Questions and answers on a nanobody for 6-carboxy-5,6,7,8-tetrahydropterin synthase

One histidine gives this site much of its character: it lies in a strand between a glycine and a serine, with more histidines close by. The target is 6-carboxy-5,6,7,8-tetrahydropterin synthase from a Pseudobdellovibrionaceae bacterium, possibly one domain of it.

Target sequence: MKNQNHKIPPSSPNPPIPSVELKLDFFLESARFLKFLPSTHPCAQLHGHSFKVILAFRGSIQPQIGWLEDYVVLEKKLRPILKQLDHQVLNEIPGLENPTTELICVWLYDKIKRKIKSLHQVTIRETHNTECSYPI

Starting nanobody, the first template: QVKLQESGGGLVQPGGSLRLSCASSVPLSSFKIMGWYRQAPGKQRELVAGIFGADKAFYADSVKGRFTISRDDAKNTVFLQMNSLTTEDTAVYYCNAKTTSPYGYDFYWGQGTQVTVSS

Predicted complex (target, then binder):
């Protein structure tokens, strides 16, 4: 039976380069009021509020280095943006004059996506059992 | 067990000043946000002033320029200096502190101190 020098068939195709999701989370301490609520509503008055922000980044693992992105570089890029919200009265920030959790999500996504194209989603948890994500 | 105790309320004439104190049974570094709230008769409790962490204060518009929040970590005490008082400042003033935990937020309230501004 004739053996061909070039007859070794390709093994199974190499698996595609894996796509991954990297999540980073941060805590923010802010103050806000929601101006369109009745004055009897607790959130209509200025109050301190804590948020957990979860940022999801997606992409392919870089072949040689083996990561999606350098976490240290990501954190350095994110810190100036997050500091605009942390320890602030959110209503004083342009574009957040009515700072619902939903609008904070959209604002953060817009600001971060302009700097970091791998951003997939922003999620904000304001209580242990509630969260808002953008985009979907 | 966290306890907050307010003091320094009383009767004062319009234009007068008072200084409220809130003593904490634990170090103030245990808290993420501390603040003062007030409740006038028939009204909802409202924030007067707060402080994030060690140093950044925020104020309701009705008291900006007249009230100052501060903290003394060595005494485990938060203060509210109230100047240029008006009858609209009459209320029970409550100290509040908030922590964060993996499961939510813990809130601590004092029992309140009465401030009455009257001729």
């Amino acid at each position: 039976m004739k053996n061909q020098n070039h007859k070794i068939p390709p093994s199974s195709p190499n698996p595609p380069i894996p796509s991954v999701e990297l999540k980073l989370d941060f805590f923010l301490e802010s103050a806000r009021f929601l101006k369109f609520l009745p004055s009897t509503h607790p959130c209509a008055q200025l109050h301190g509020h804590s948020f957990k922000v979860i940022l999801a980044f997606r992409g392919s693992i870089q072949p040689q280095i083996g990561w999606l992105e350098d976490y240290v570089v990501l954190e350095k890029k994110l810190r100036p943006i997050l500091k605009q919200l942390d320890h602030q009265v959110l209503n004083e920030i342009p574009g957040l004059e009515n700072p619902t959790t939903e609008l904070i999500c959209v604002w953060l996504y817009d600001k971060i996506k302009r700097k970091i194209k791998s951003l997939h989603q922003v999620t904000i948890r304001e209580t242990h059992n509630t969260e808002c994500s953008y985009p979907i | 067990q966290v306890k907050l105790q307010e003091s320094g309320g009383g009767l004062v004439q319009p234009g007068g000043s008072l200084r409220l104190s809130c003593a904490s049974s634990v170090p103030l570094s245990s808290f993420k946000i501390m603040g003062w709230y007030r409740q006038a008769p028939g009204k909802q409790r409202e924030l007067v002033a707060g402080i994030f962490g060690a140093d950044k204060a925020f104020y309701a518009d009705s008291v900006k320029g007249r009230f100052t929040i501060s903290r003394d970590d060595a005494k485990n005490t938060v203060f509210l200096q109230m100047n240029s008082l008006t009858t609209e400042d009459t209320a029970v003033y409550y100290c509040n502190a908030k922590t964060t935990s993996p499961y939510g937020y813990d809130f601590y309230w004092g029992q309140g101190t009465q401030v009455t501004v009257s001729s």

That histidine is the target's H49. Around it lie H47, G48 and S50, with H87 and H128 in nearby loops, acidic E29 and E92, and greasy patches at A31, F33, L46 and V89. The binder reaches them with three loops, CDR1 to CDR3, and some framework residues. Numbering runs sequentially along each chain, not by an antibody scheme. Structures and outcomes alike are computed; no measured affinity supports any binding call here.

1. Are Y to W at position 103 and Y to R at position 105, both in the binder's CDR3, tolerated without loss of affinity?

Result: No, predicted affinity is lost, and the template stays. In the template, Y105 rests against the target's S50, while Y103 only grazes H128. The candidate with W103 and R105 has no reliable modelled pose, so its contacts cannot be read and the loss cannot be assigned to either mutation.

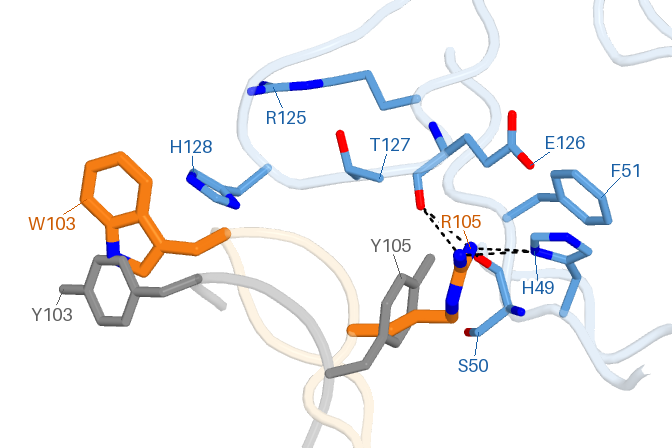
Close-up of Y103W and Y105R, old side chains gray, new ones orange and target residues blue, including H49, S50 and H128. Only one of the repeated predictions is pictured each time, with dashes for its possible hydrogen bonds; the text counts only contacts that most of the models share.

2. Are F to Y at position 52 and K to R at position 56, both in CDR2, a neutral change as far as binding goes?

Result: No, the pair is predicted to be detrimental, and the template is kept. F52 lies across the target's E29, S30, A31, H87 and Q88, and K56 hydrogen-bonds to Q88 and to the backbone of H87. The candidate's pose is too uncertain to show what replaces these contacts. One possible reason is that Y52 brings a polar hydroxyl to a spot filled by a purely nonpolar ring.

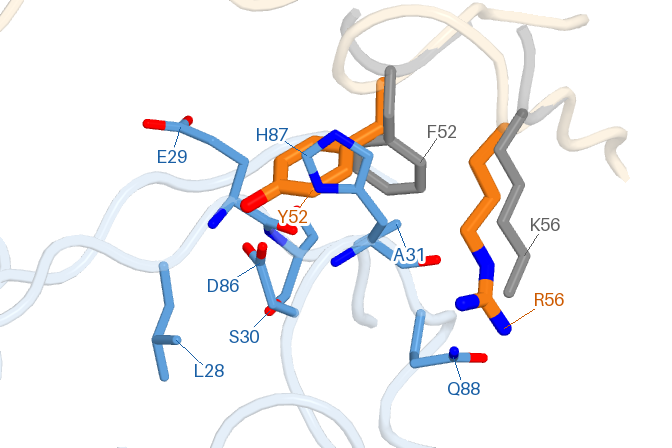
Close-up of F52Y and K56R, with the variant laid onto the earlier design's pose, near E29, S30, A31, H87 and Q88.

3. Hypothetically, would K to N at position 98 plus T to D at position 100, both in CDR3, make this binder worse at binding the target or better?

Result: Better, by prediction, so this candidate becomes the template. K98 only skims the target's G48, H49 and S50; N98 hydrogen-bonds to the backbone of L46 and rests on H47. D100 comes near G48 and S50, where T100 has no steady contact. The whole pose shifts: K32 gains a salt bridge with E29, while F58 leaves A31 and Y105 leaves S50. The shorter, uncharged N98 may suit this crowded spot better than lysine, but the two mutations are not separated.

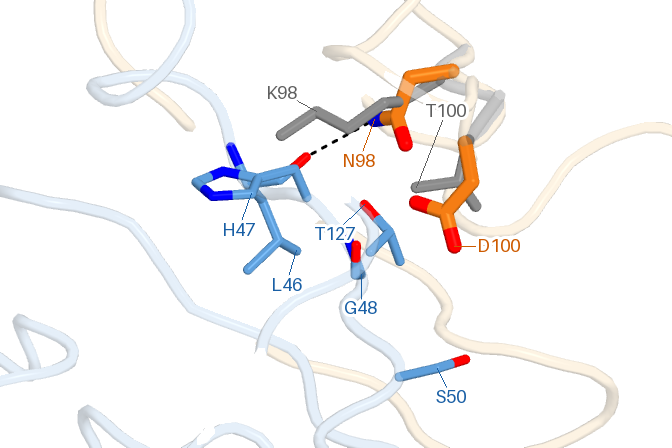
Close-up of K98N and T100D, with the old binder laid onto the new pose, near L46, H47, G48, S50 and T127.

4. Do K to Y at position 32 in CDR1 and F to L at position 58 in CDR2 strengthen the binding of the binder to the target?

Result: No, binding is predicted to get much weaker, and the template does not change. There, K32 forms a salt bridge with the target's E29, touches G48 and hydrogen-bonds to S50, while F58 covers F33, V89 and E92. The candidate gives no trustworthy pose. A likely factor is charge, since tyrosine cannot replace lysine's positive partner for E29; the loss of the ring at 58 may also matter.

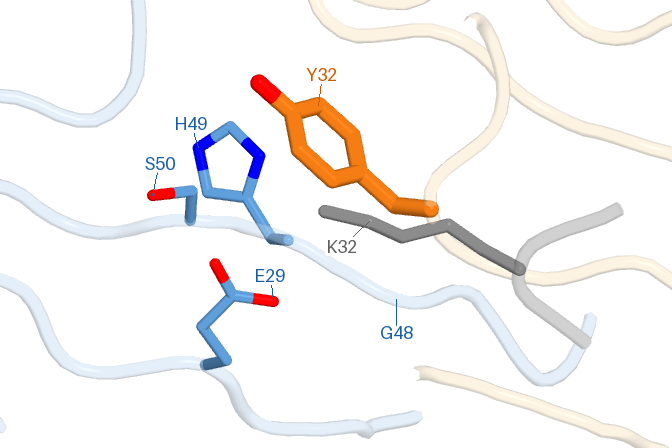
Close-up of K32Y beside the target's E29, G48, H49 and S50.

5. Is the variant with Y to T at position 103 and F to T at position 107, both in CDR3, worth synthesizing if my goal is tighter binding?

Result: Probably not; predicted binding looks unchanged, and the template carries on. F107 lies against the target's P42, Q45 and H47, whereas T107 only brushes Q45. T103 loses the faint touch on H128. Elsewhere, Q44 gains a hydrogen bond to the backbone of S39, and Y105 exchanges its contacts with H49 for a hydrogen bond to the backbone of P42. These new polar contacts may offset the smaller surface of T107.

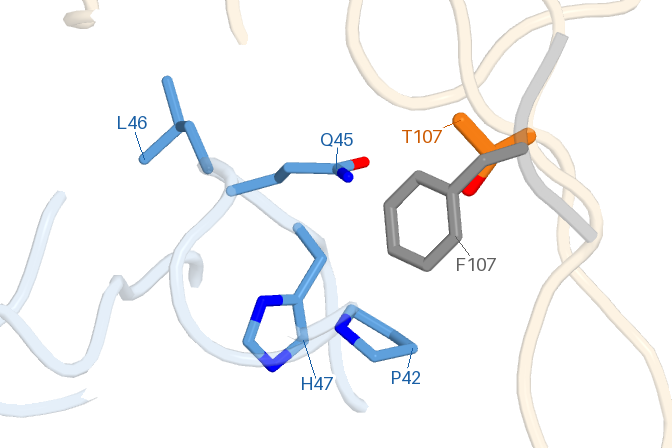
Close-up of F107T beside the target's P42, Q45, L46 and H47.

6. Are I to T at position 33 in CDR1 and F to Y at position 58 in CDR2 tolerated without loss of affinity?

Result: Yes, and predicted affinity even improves, so this candidate is the new template. I33 touches the target's L46, H47 and G48. T33 keeps L46 and H47 and adds a hydrogen bond to the backbone of L46, which isoleucine's side chain cannot make; that is a plausible source of gain. Y58 keeps F58's contacts with F33, V89 and E92. N98 moves its hydrogen bond from the backbone of L46 to that of G48. The pair was tried together, so the credit is shared.

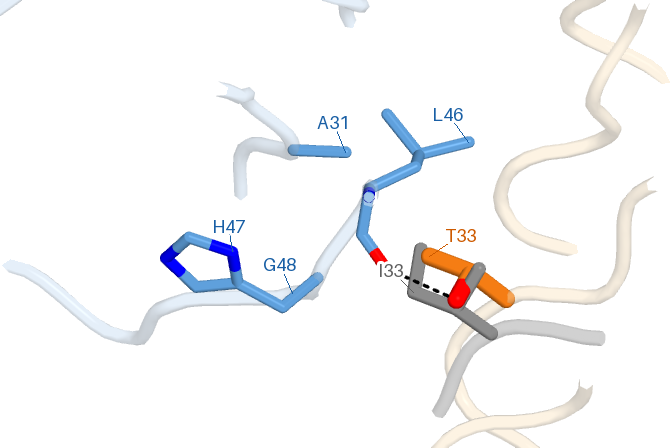
Close-up of I33T beside the target's A31, L46, H47 and G48.

7. Are F to I at position 52 and Y to H at position 59, both in CDR2, a neutral change as far as binding goes?

Result: No, they are predicted to be detrimental, and the template holds. F52 spans the target's E29, S30, A31, H87 and Q88, but I52 reaches only A31 and V89. H59 loses a marginal touch on E92. D100 gains a hydrogen bond to H49, and P102 a backbone-to-backbone one with H128, yet the prediction still falls. Isoleucine's smaller, non-aromatic side chain probably covers too little here.

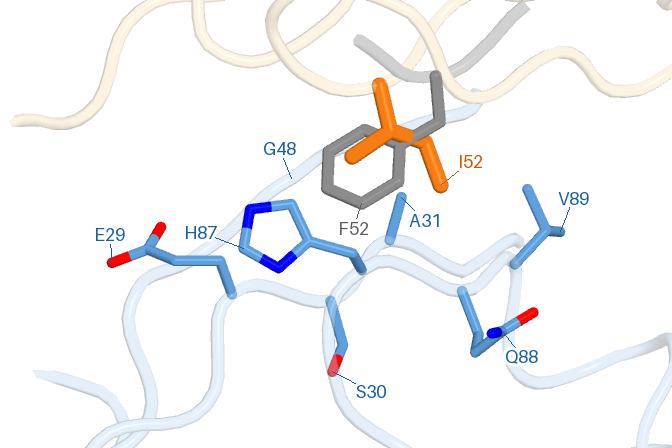
Close-up of F52I beside the target's E29, S30, A31, G48, H87, Q88 and V89.

8. Hypothetically, would T to M at position 33 in CDR1 plus F to L at position 107 in CDR3 make this binder worse at binding the target or better?

Result: Much worse, by prediction, and the template remains. M33 still touches the target's L46 and H47 but drops the hydrogen bond to the backbone of L46. L107 keeps Q45 and gives up P42 and H47. Q44 also loses its bond to the backbone of S39. Replacing a polar side chain with a greasy one at 33 may be part of the cost, though the change at 107 is mixed in.

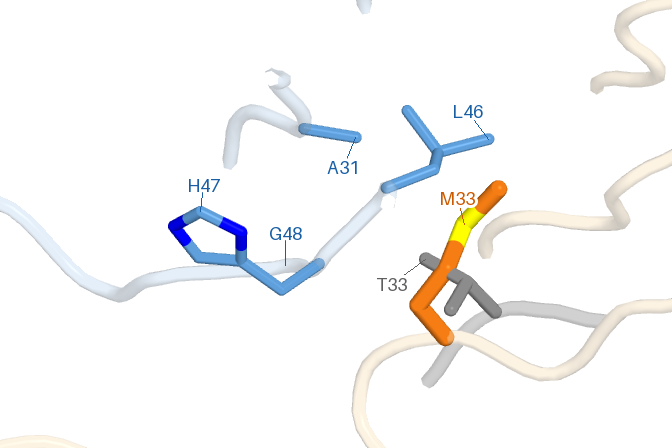
Close-up of T33M beside the target's A31, L46, H47 and G48.

9. Do T to L at position 33 in CDR1 and F to V at position 107 in CDR3 strengthen the binding of the binder to the target?

Result: No, binding is predicted to get far weaker, and the template is unchanged. L33 sits on the target's L46 and H47 without T33's hydrogen bond to the backbone of L46. V107 keeps only P42 of F107's three contacts. D100 gains hydrogen bonds to H49 and to the backbone of S50, which evidently do not compensate. Valine's smaller side chain likely leaves part of the surface near 107 uncovered.

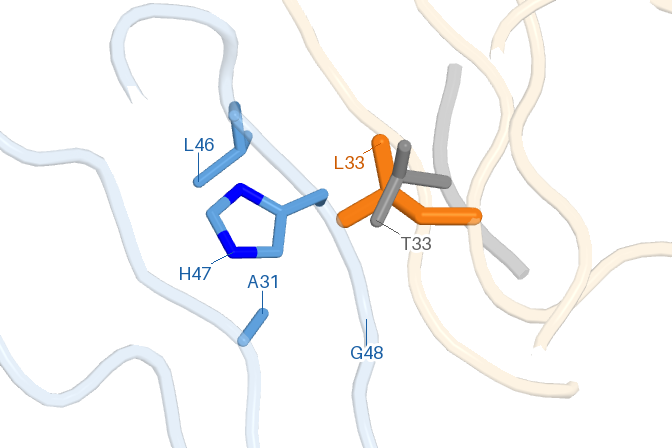
Close-up of T33L beside the target's A31, L46, H47 and G48.

10. Is the variant with T to Y at position 33 in CDR1 and F to L at position 52 in CDR2 worth synthesizing if my goal is tighter binding?

Result: No, it is predicted to bind worse, and the template stays. Y33 touches the target's L46 and H47, but although tyrosine has a hydroxyl, the hydrogen bond to the backbone of L46 is absent from the model. L52 keeps S30, A31, H87 and Q88 and loses E29. Q44 also lets go of S39. Tyrosine's bulk may fit less well than compact threonine.

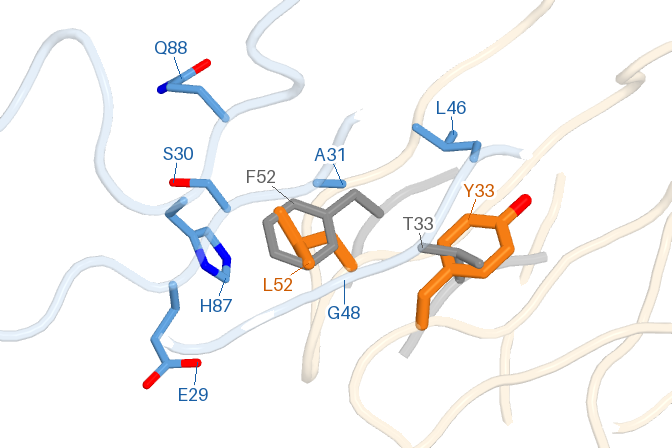
Close-up of T33Y and F52L beside the target's E29, S30, A31, L46, G48, H87 and Q88.

11. Are K to R at position 32 in CDR1 and Y to E at position 105 in CDR3 tolerated without loss of affinity?

Result: Yes, tolerated, with predicted affinity about unchanged; the template is not replaced. R32 keeps the salt bridge with the target's E29 and adds contacts with G48, H49 and S50. E105 gives up Y105's contacts with H47 and H49, and N98 loses its bond to the backbone of G48. Arginine keeps the positive charge, which probably helps explain why the pair is tolerated.

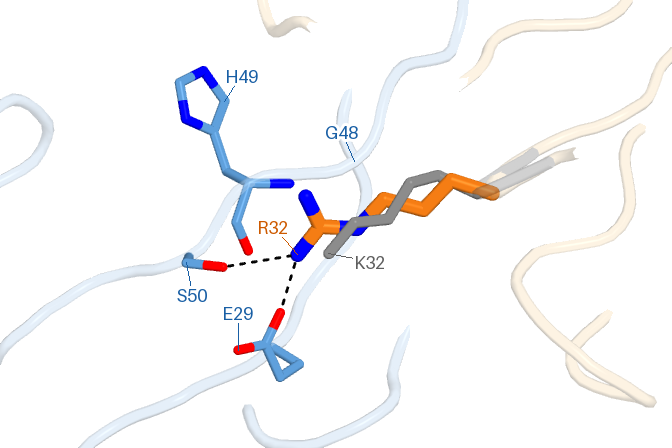
Close-up of K32R beside the target's E29, G48, H49 and S50.

12. Are F to A at position 52 and Y to F at position 58, both in CDR2, a neutral change as far as binding goes?

Result: No, the pair is predicted to be detrimental, and the template is retained. A52 barely reaches the target's A31 and V89, leaving E29, S30, H87 and Q88 without their former partner. F58 keeps every contact of Y58, with F33, V89 and E92. The lost ring at 52 is therefore the likelier cause, though the hydroxyl removed at 58 cannot be ruled out.

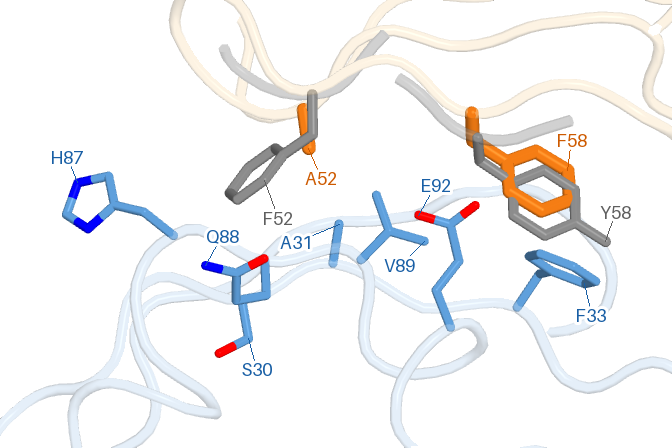
Close-up of F52A and Y58F beside the target's S30, A31, F33, H87, Q88, V89 and E92.

13. Hypothetically, would I to D at position 51 in CDR2 plus F to H at position 107 in CDR3 make this binder worse at binding the target or better?

Result: Far worse, by prediction, and the template stands. H107 keeps the target's P42 and Q45 and even gains hydrogen bonds to Q45 and to the backbone of P42, while losing H47. D51, like I51, only grazes L46. The contacts do not account for so large a drop; a negative charge placed beside greasy L46 is one possible cause.

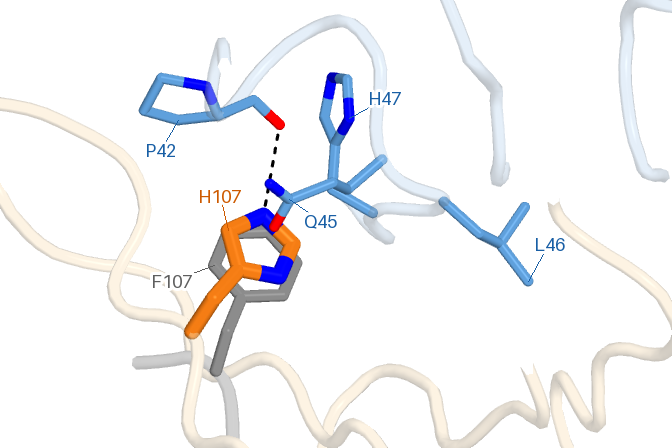
Close-up of F107H beside the target's P42, Q45, L46 and H47.

14. Do F to Y at position 52 in CDR2 and F to Y at position 107 in CDR3 strengthen the binding of the binder to the target?

Result: No, binding is predicted to get weaker, and the template is kept. Both tyrosines gain hydrogen bonds, Y52 to the backbone of the target's E29 and S30, Y107 to the backbone of P42, and both keep most of their packing. But K32 loses its salt bridge with E29, and N98 its bond to the backbone of G48. The new polar contacts may simply cost more than they return.

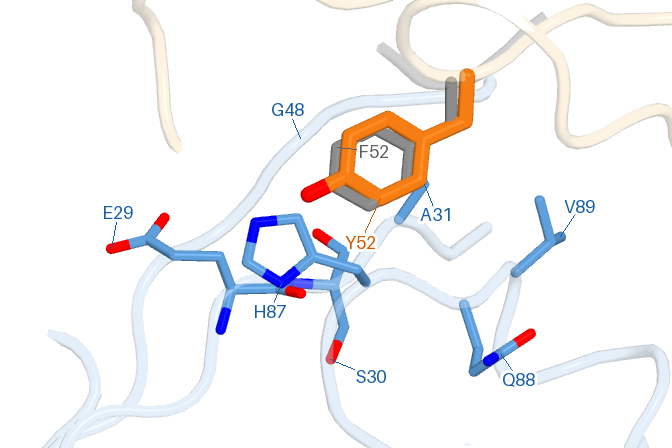
Close-up of F52Y beside the target's E29, S30, A31, G48, H87, Q88 and V89.

15. Is the variant with P to G at position 102 and Y to P at position 105, both in CDR3, worth synthesizing if my goal is tighter binding?

Result: Yes, likely worth it; predicted binding improves, and this candidate replaces the template. G102 forms a backbone-to-backbone hydrogen bond with the target's H128. P105 keeps H47 but gives up H49. Y103 now rests on H128, and K32 adds a hydrogen bond to S50. Glycine's flexibility may help the loop settle, but P102 made the same backbone bond in some weaker candidates, so that bond alone is not the explanation.

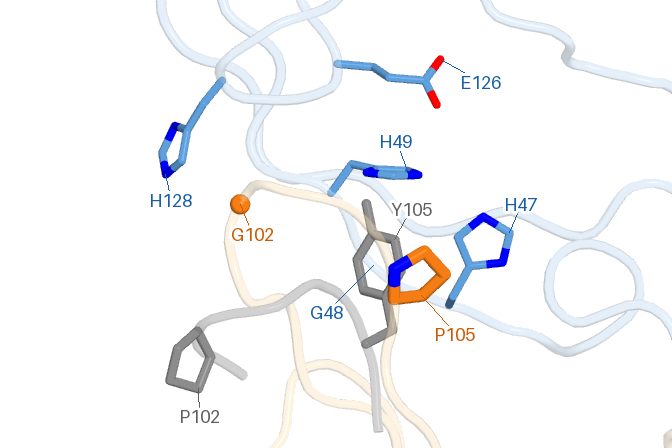
Close-up of P102G and Y105P beside the target's H47, G48, H49, E126 and H128.

Which design is best overall? The last candidate, which carries I33T, F58Y, K98N, T100D, P102G and Y105P. It is predicted to bind far better than the starting nanobody, through an interface modelled with moderate confidence.

Final design: QVKLQESGGGLVQPGGSLRLSCASSVPLSSFKTMGWYRQAPGKQRELVAGIFGADKAYYADSVKGRFTISRDDAKNTVFLQMNSLTTEDTAVYYCNANTDSGYGPDFYWGQGTQVTVSS

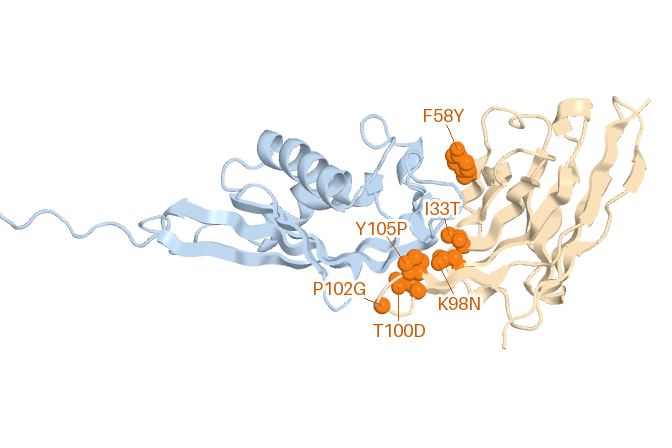
The whole final complex, target pale blue and binder pale orange, with the side chains that differ from the start as orange spheres.

What does this target want from a binder? The predictions favor a positive charge at position 32, facing E29: lysine serves, and arginine is tolerated. They favor phenylalanine at 52, across E29, S30, A31, H87 and Q88; isoleucine, leucine, alanine and tyrosine all appear in weaker candidates, always with a second mutation. At 33, small, polar threonine reaches the backbone of L46, and methionine, leucine and tyrosine fare worse in their pairs. An aromatic residue at 58 covers F33, V89 and E92.

In CDR3, the favored set is N98, near H47 and G48, with D100, G102 and P105. Their separate shares are unknown. F107 is the safest choice against P42, Q45 and H47, although threonine there was neutral alongside Y103T. Framework residues Y37, Q44 and L47 support the site at L46, S39 and F33.

What is best avoided? The predictions disfavor losing the charge at 32, shrinking the ring at 52, and greasy replacements at 33, with doubt wherever mutations came in pairs. They also warn against counting hydrogen bonds: several candidates gained them and still ranked lower.